# A nanobody against a PIN-domain protein: what does the surface ask for?

## The starting design and how it sits

The target is a predicted nucleic acid-binding protein from Pseudomonadota that contains a PIN domain. The binder is a nanobody, a single antibody domain that reaches its target mainly through three loops: CDR1, CDR2 and CDR3. Structures and outcomes alike are computed here, not measured, so experiments may tell a different story.

Target sequence: MANKTGIDTNVLVRYLTQDDDVQAKIASNFLENLTLENQGFINNVVIVELIWVLSRHYQKPREYIAMILDEILCMPIFTFENKILLTEVLHIYKNSHADFSDILIRKINELNGCQQTVTFDKRAYKQAGMMALTSDFK

Starting design: QVQLVEYGGGSVQAGGYLRLSCVASGSLFSLRTVGWYRQAPGKERELVASINFFGTTNYADSVKGRFTISRDNAKNTVYLQMNSLKPEDTAVYYCAAKGLFKKDYDYWGQGTQVTVSS

Predicted complex (target, then binder):
Amino acid sequence: MANKTGIDTNVLVRYLTQDDDVQAKIASNFLENLTLENQGFINNVVIVELIWVLSRHYQKPREYIAMILDEILCMPIFTFENKILLTEVLHIYKNSHADFSDILIRKINELNGCQQTVTFDKRAYKQAGMMALTSDFK
Amino acid sequence: QVQLVEYGGGSVQAGGYLRLSCVASGSLFSLRTVGWYRQAPGKERELVASINFFGTTNYADSVKGRFTISRDNAKNTVYLQMNSLKPEDTAVYYCAAKGLFKKDYDYWGQGTQVTVSS
Repeated sequence: MANKTGIDTNVLVRYLTQDDDVQAKIASNFLENLTLENQGFINNVVIVELIWVLSRHYQKPREYIAMILDEILCMPIFTFENKILLTEVLHIYKNSHADFSDILIRKINELNGCQQTVTFDKRAYKQAGMMALTSDFK
Repeated sequence: QVQLVEYGGGSVQAGGYLRLSCVASGSLFSLRTVGWYRQAPGKERELVASINFFGTTNYADSVKGRFTISRDNAKNTVYLQMNSLKPEDTAVYYCAAKGLFKKDYDYWGQGTQVTVSS
């Protein structure tokens, strides 16, 4: 039976950036010693936060972020809340201009029986399949 | 599979410069950490410089300030700019790569000779 350790965003960031010698070494040792029997668990909040950090703080381009997510999702040492959902969201992200979090919000809401997701955000209703919330909404 | 080929080796006088290139074939090279190793006759192979997929670099003390590693992911190429070359830099230089979350370098080039004359 496999054991799981939850992974916080900063562990991934320290590993990816290597910008703190002490913490990067600790993160590298931890992540590089994960196994099928001792897996890392990465929840949806961590995925979204990681993308935000890479995009906004480190200004990585969209394609680069998608490649990192592909690699993380394919690693057998990691488990997720819903890998199939994240894979689908990543596919949409690669083939659109929508923000990853907007796509994920919409897809989670659909899985929970919502017919639509409303928003004020123009990119979200133009790109991510959400619906514009206006004074006419019923 | 990733295949690595080194270019740019040769002979140069002490104080000179060379630029090595490591050209990769294969997918996802941009996600790999790339290292330059060197091996002089009768000595063990040593890491000279590395650059991870994020662009973070590390250097051996013996080359700090003289060598610069960089990468161009669009061209699947990693460079080693070697300035202020010394005879003790004479070695075969190898390019190596390892995957994200892996401990060991598992892809290696065939090497290119660098010779620095006094």

Residues are numbered sequentially along each chain, not by an antibody scheme. In the modelled starting complex, CDR2 does much of the work. The binder's F53 and F54 lie against a greasy patch that includes the target's L16 and Y64, and both make backbone hydrogen bonds to Y64. N52 and T56 use their side chains to hydrogen-bond to the target's backbone, at L16 and T17. From CDR3, F101 fills a pocket lined by the target's Y15, L31, I72, M75 and F78, while L100 rests against E71 and K103 hydrogen-bonds to N33. From CDR1, L31 touches the target's M67.

Each design below changes the running best, which is replaced only when a variant is predicted to be better.

## N52V with K102N

Two edits arrive together. In CDR2, the side chain of N52 hydrogen-bonds to the backbone of the target's L16. In CDR3, K102 makes only light contact with the target's Y15 and E32. Where is the variant carrying N52V and K102N predicted to land relative to the running best?

Result: Far below it, by prediction; the starting design remains the running best. The model settles on no reliable placement for either new side chain. Valine's side chain cannot hydrogen-bond, which may be part of the problem, but the two edits cannot be separated here.

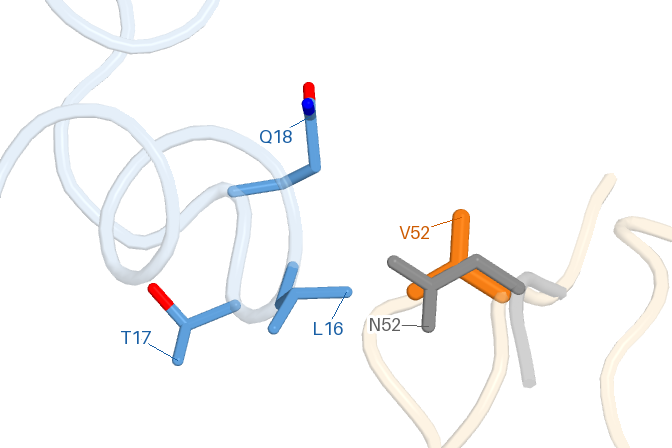
Close-up of N52V, laid onto the earlier design's pose, with the old side chain in gray, the new one in orange and the target's L16, T17 and Q18 in blue. Each close-up shows one of several predicted models, with close polar atoms joined by dashes; a bond that most other predictions lack is treated as absent in the text.

## L100F

L100 sits in CDR3, where its side chain rests against the target's E71. L100F replaces it with a larger, aromatic residue. Is this variant expected to keep, gain or lose binding to the target?

Result: It is predicted to lose binding, by a plain margin, and the running best stays. The new side chain has no dependable modelled position, so the contacts cannot explain the drop. The added bulk may simply be hard to accommodate.

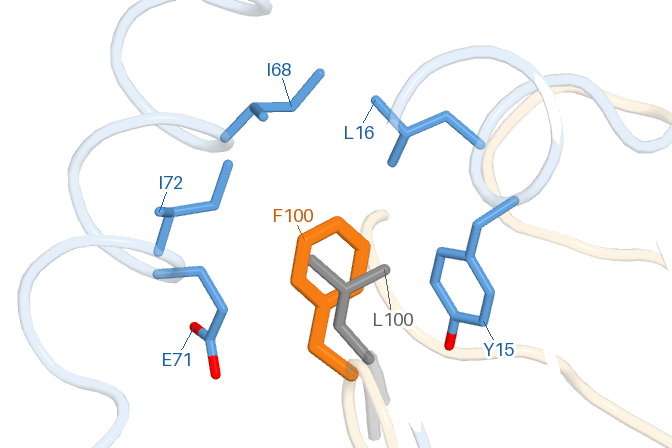
Close-up of L100F with the target's Y15, L16, I68, E71 and I72.

## F53I

In CDR2, F53 covers the target's L16, Y64 and I68 with its ring, and its backbone hydrogen-bonds to Y64. F53I swaps the ring for a smaller, branched greasy side chain. Does the edit undermine what the running best already does well against the target?

Result: No, the prediction is that it builds on it, with a plain improvement, so F53I is carried forward. I53 keeps the backbone hydrogen bond to the target's Y64 and still touches I68. Nearby in CDR1, S30 gains a backbone hydrogen bond to Y64, and L31 now touches Y64 too. A smaller residue at 53 may leave CDR1 more room to approach.

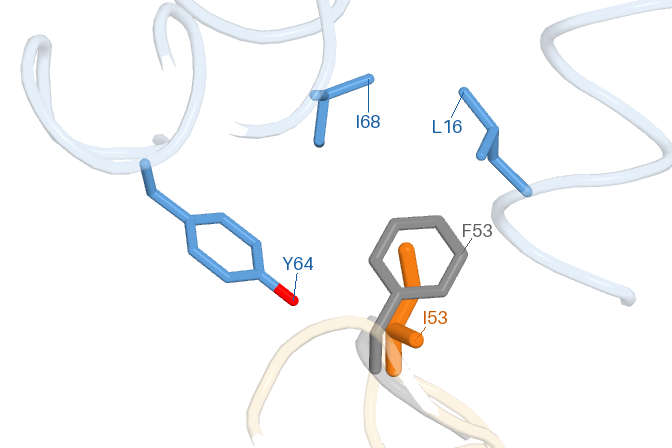
Close-up of F53I with the target's L16, Y64 and I68.

## F54G

F54, also in CDR2, lies against the target's L16, T17, L54, Y58, K60 and I68. F54G removes the whole side chain. How is the favourability of binding predicted to change?

Result: It goes down sharply in the model, and the running best stays. G54 has only slight contact with the target's Q18, and the whole pose shifts. S30 loses its backbone hydrogen bond to Y64, L31 its contact with M67, and N52 its bond to the backbone of L16. The likely reason is size: glycine has no side chain with which to cover the greasy patch.

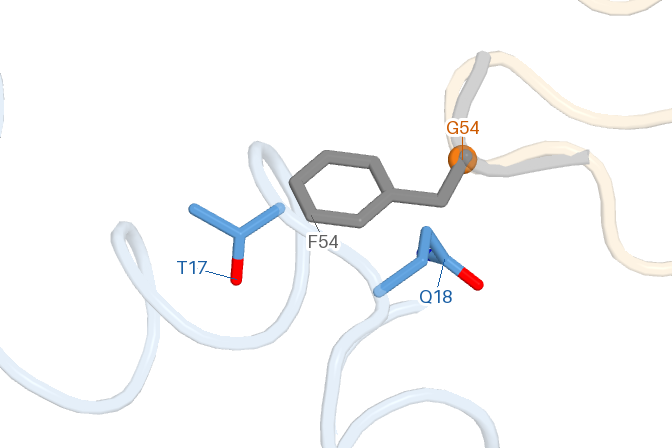
Close-up of F54G, with the old binder laid onto the new pose, showing the target's T17 and Q18.

## S30Y

S30 is a small CDR1 residue whose backbone hydrogen-bonds to the target's Y64. S30Y puts a large aromatic side chain there. Would it be a predicted gain or a loss for binding to the target?

Result: A loss, according to the model, of plain size; the running best stays. Y30 does touch the target's Y64 and M67, but the backbone hydrogen bond is gone, and the neighbouring L31 loses its contact with Y64. The larger side chain probably crowds a spot that was already well used.

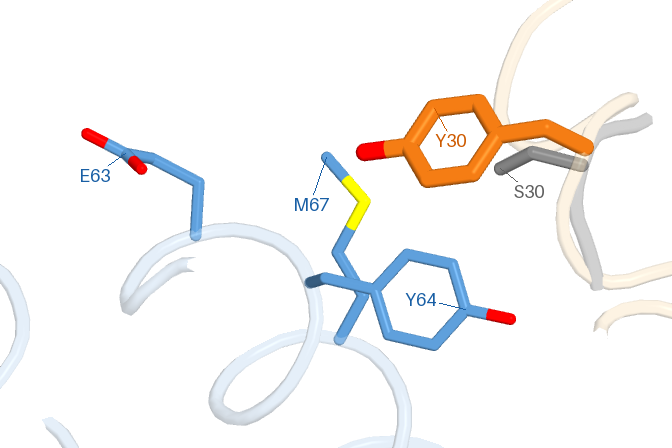
Close-up of S30Y with the target's E63, Y64 and M67.

## F101L

F101, in CDR3, reaches the target's Y15, L31, I72, M75 and F78, and its backbone hydrogen-bonds to Y15. F101L keeps the position greasy but gives up the ring. Is the edit predicted to be favourable or unfavourable for binding?

Result: Strongly unfavourable, by prediction, and the running best stays. The model gives L101 no trustworthy position, so its new contacts are unknown. Leucine is smaller than phenylalanine and not aromatic, so it may fill the pocket less completely.

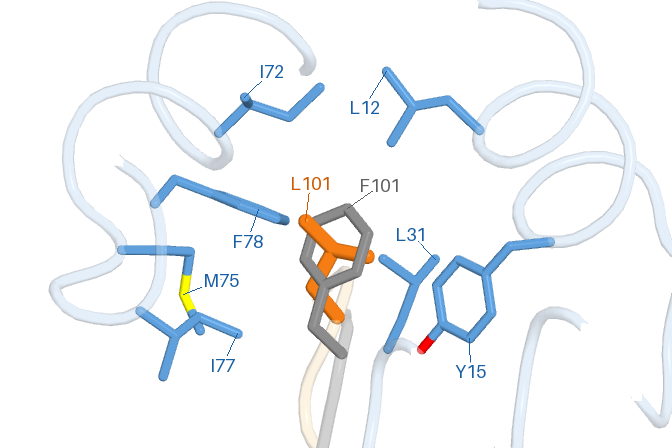
Close-up of F101L with the target's L12, Y15, L31, I72, M75, I77 and F78.

## K102F

K102, next door in CDR3, has faint contact with the target's Y15, E32 and M75. K102F trades its positive charge for an aromatic ring. Where is this variant predicted to land relative to the running best?

Result: Far below it, in the model's estimate; the running best stays. F102 cannot be placed reliably. The loss of a positive charge near the target's acidic E32 is one possible reason, though K102's light contacts alone would not suggest so large a fall.

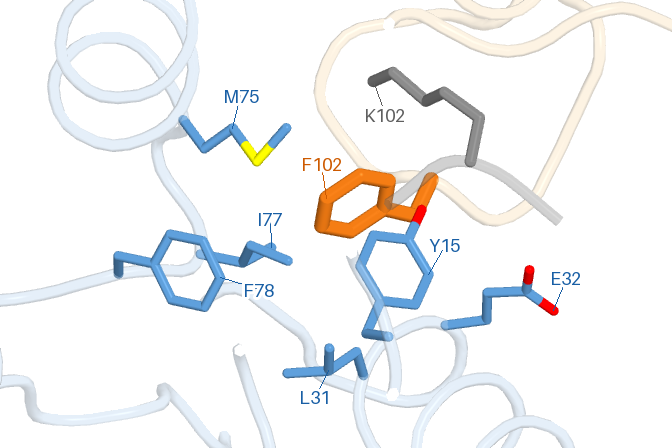
Close-up of K102F with the target's Y15, L31, E32, M75, I77 and F78.

## L100W

In the running best, L100 touches the target's L16 as well as E71. L100W installs the bulkiest of the natural side chains. Is the variant expected to keep, gain or lose binding to the target?

Result: It is predicted to lose binding, and by a large margin, so the running best stays. Once more the model finds no firm position for the new residue. As with phenylalanine at this site, excess size is a plausible cause, not a demonstrated one.

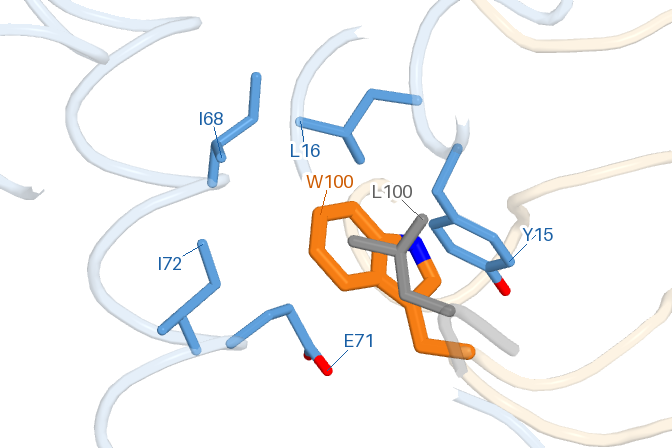
Close-up of L100W with the target's Y15, L16, I68, E71 and I72.

## K98R

K98, at the start of CDR3, forms a salt bridge with the target's E32. K98R retains the positive charge but changes the shape of the group that carries it. Does the edit undermine what the running best already does well?

Result: Yes, the model says it does, and badly; the running best stays. R98 holds no steady contact with the target, although the binder's K103 moves against E32. Charge alone cannot explain the result, since both residues are positive. Arginine's bulkier charged group may not suit this spot.

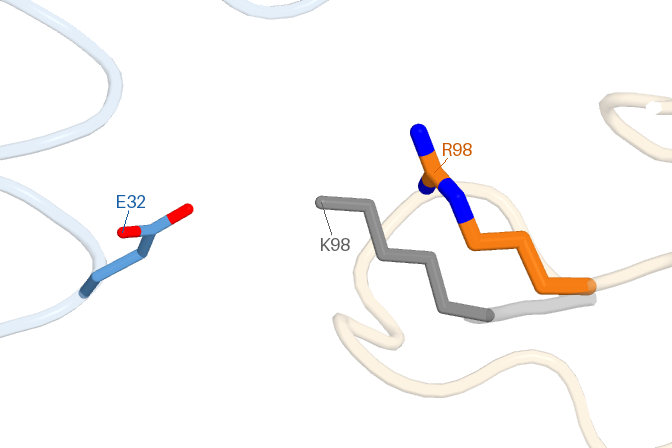
Close-up of K98R with the target's E32.

## K103G

K103, in CDR3, hydrogen-bonds to the target's N33. K103G deletes the side chain. How is the favourability of binding predicted to respond?

Result: It drops steeply by prediction, and the running best stays. The model offers no secure position for G103. Glycine has no side chain to replace lysine's hydrogen bond, which probably accounts for some of the damage.

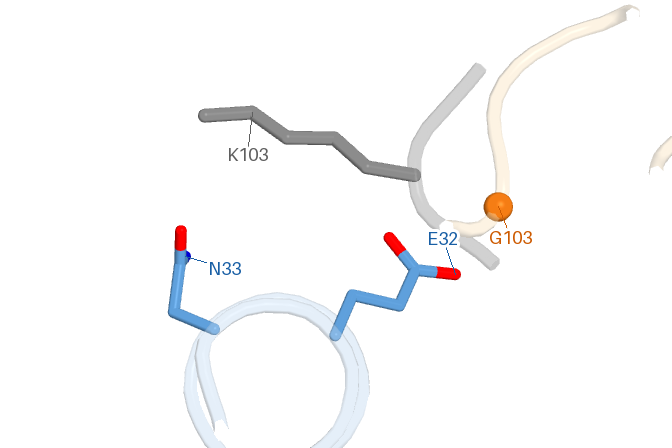
Close-up of K103G, laid onto the earlier design's pose, with the target's E32 and N33.

## L31Q

The binder's L31, in CDR1, touches the target's Y64, M67 and E71. L31Q exchanges a greasy side chain for a polar one of similar size. Would that be a predicted gain or a loss for binding?

Result: A plain loss in the model, and the running best stays. Q31 still touches the target's M67 and E71 but not Y64, and S30 loses its backbone hydrogen bond to Y64. New contacts appear elsewhere: F54 with Y64, L100 with Y15, and K103 with E32. They do not make up the difference, perhaps because polar glutamine is a poorer partner for M67 than leucine.

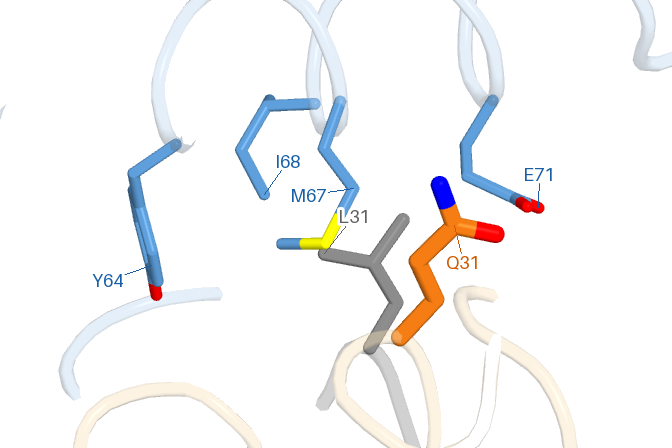
Close-up of L31Q with the target's Y64, M67, I68 and E71.

## N52H

N52 is still in place in the running best, its side chain hydrogen-bonded to the backbone of the target's L16. N52H brings in a larger side chain that can also hydrogen-bond. Is the edit predicted to be favourable or unfavourable for binding?

Result: Favourable, by a plain predicted margin, so N52H joins F53I in the running best. H52 hydrogen-bonds to the backbone of both Y15 and L16 on the target, and touches Y15, L16 and Q18. F54 trades contact with Y58 for contact with Y64. Histidine's extra reach, with its polarity kept, is the likely advantage.

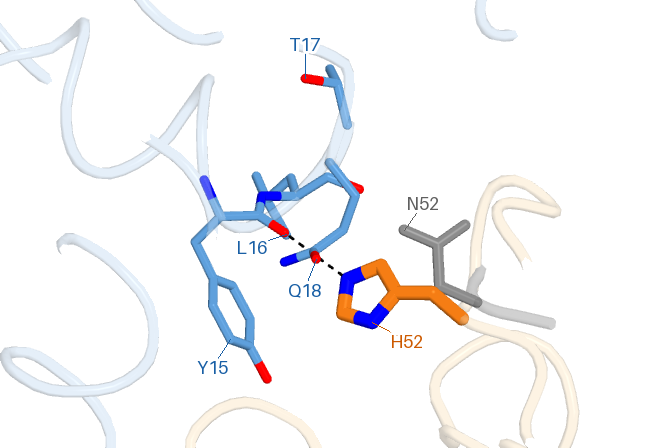
Close-up of N52H with the target's Y15, L16, T17 and Q18.

## F54W

F54 now touches the target's L16, T17, L54, K60, Y64 and I68. F54W enlarges the aromatic side chain. Where is the variant predicted to land relative to the running best?

Result: Below it, by a plain predicted margin; the running best stays. W54 keeps most of those contacts, loses I68, and adds contact with Y58 and a hydrogen bond to Y64. K103 also gains contact with E32. However, I53 loses its backbone hydrogen bond to Y64, and T56 its bond to the backbone of T17. The larger ring system may be displacing its neighbours.

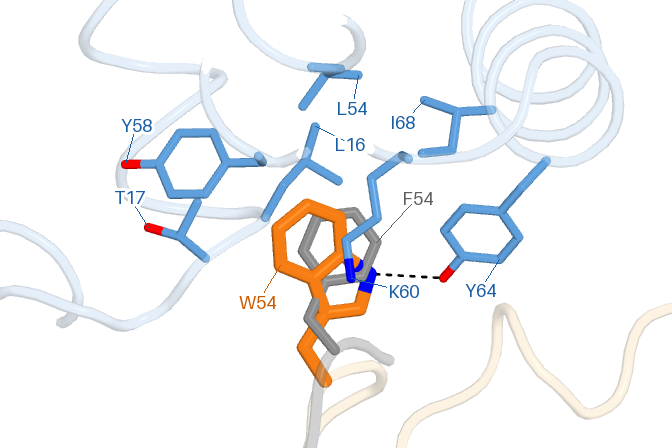
Close-up of F54W with the target's L16, T17, L54, Y58, K60, Y64 and I68.

## F54W with F101L

This design makes both edits at once: F54W on the CDR2 patch just described, and F101L in the pocket formed by the target's Y15, L31, I72, M75 and F78. Is it expected to keep, gain or lose binding?

Result: It is predicted to lose a great deal of binding, and the running best stays. W54 hydrogen-bonds to the target's Y64 but misses I68. L101 keeps its backbone bond to Y15 and most of the pocket, but not I72, and L100 loses E71. Since F54W alone costs less on the same running best, F101L appears to add to the harm, in keeping with leucine's smaller size.

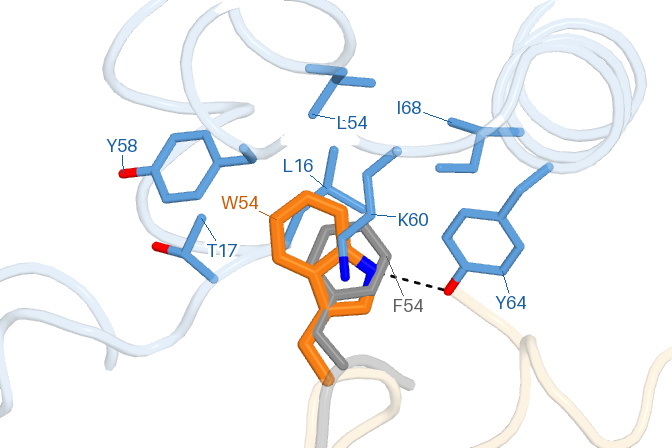
Close-up of F54W, in the design that also carries F101L, with the target's L16, T17, L54, Y58, K60, Y64 and I68.

## T56Y

T56, in CDR2, hydrogen-bonds through its side chain to the backbone of the target's T17 and touches Q18. T56Y offers a hydroxyl group on a much larger side chain. Does the edit undermine what the running best already does well?

Result: Yes, to a plain degree, by prediction; the running best stays. Y56 still touches Q18 and hydrogen-bonds to the target's D21, but the bond to T17 is gone. Tyrosine is probably too large to repeat threonine's compact contact.

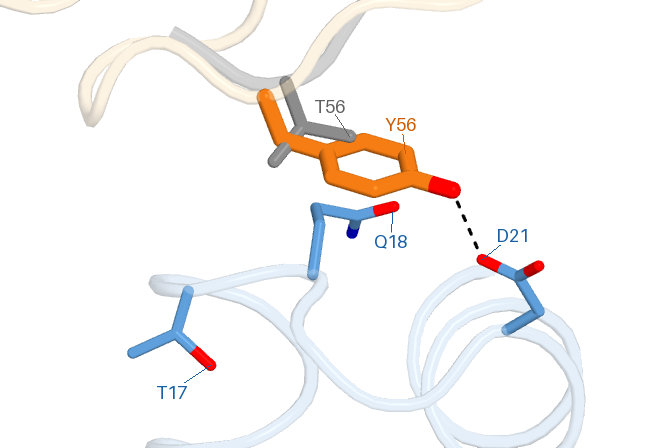
Close-up of T56Y with the target's T17, Q18 and D21.

## R32Y with G99F

Two edits come together again. R32, in CDR1, has no steady contact with the target, and G99, in CDR3, only grazes the target's Y15. How is the favourability of binding predicted to change with R32Y and G99F?

Result: It goes up by a plain margin in the model, and both edits are carried forward. Y32 still has no steady contact with the target, while F99 touches E71 and M75. L100 gives up E71. The added greasy contact with M75 may help, but no variant tests either edit alone, so the credit stays shared.

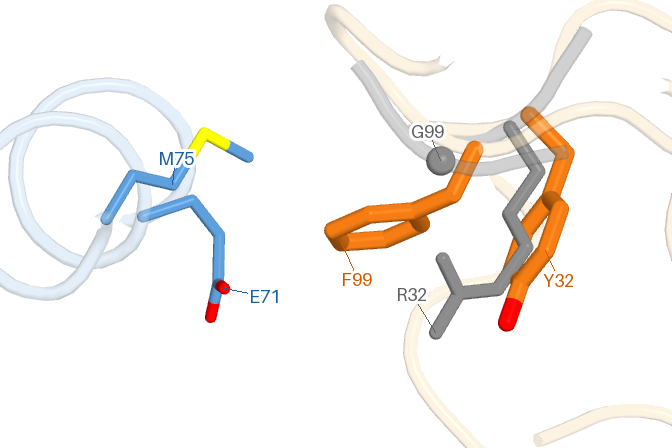
Close-up of G99F and R32Y with the target's E71 and M75.

## The overall best

The overall best is this last design, which carries F53I, N52H, R32Y and G99F. It is predicted to be far better than the starting design, with a confidently modelled interface.

Final design: QVQLVEYGGGSVQAGGYLRLSCVASGSLFSLYTVGWYRQAPGKERELVASIHIFGTTNYADSVKGRFTISRDNAKNTVYLQMNSLKPEDTAVYYCAAKFLFKKDYDYWGQGTQVTVSS

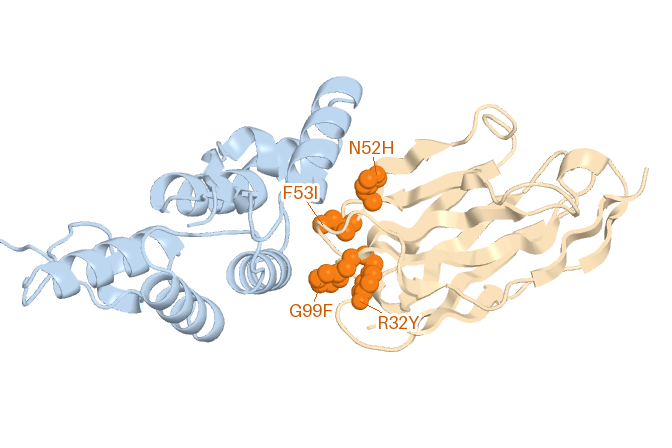
The whole final complex, with the target in pale blue, the binder in pale orange, and the side chains that differ from the start as orange spheres.

## What this target wants from a binder

The predictions favor a greasy, aromatic anchor at each end of the interface. At F54, phenylalanine suits the patch around the target's L16, L54 and Y64 better than glycine, which leaves it bare, or tryptophan, which disturbs the neighbours. At F101, phenylalanine is favored over leucine in the pocket around the target's Y15, I72 and F78.

Between these anchors, fit matters as much as greasiness. Isoleucine is favored over phenylalanine at 53, leucine over glutamine at 31, and leucine over larger aromatics at 100. Small S30 and T56 are both favored over tyrosine, even though tyrosine finds contacts of its own.

Polar positions need the right group, not just any polar one. At 52, histidine is favored over asparagine, though its hydrogen bonds to the target's backbone are not retained in the final model, where it touches Q18. Lysine is favored at 98, facing the target's E32, and arginine does not substitute for it. K103 is best left able to reach N33. K102 also seems worth keeping: phenylalanine there is predicted to be costly, while the evidence against asparagine is clouded by N52V.

Phenylalanine at 99 looks promising beside the target's M75, but its benefit remains tied to R32Y. The habits to avoid are stripping side chains from the anchors, adding bulk where a small residue already fits, and assuming that a new contact will pay for a lost one.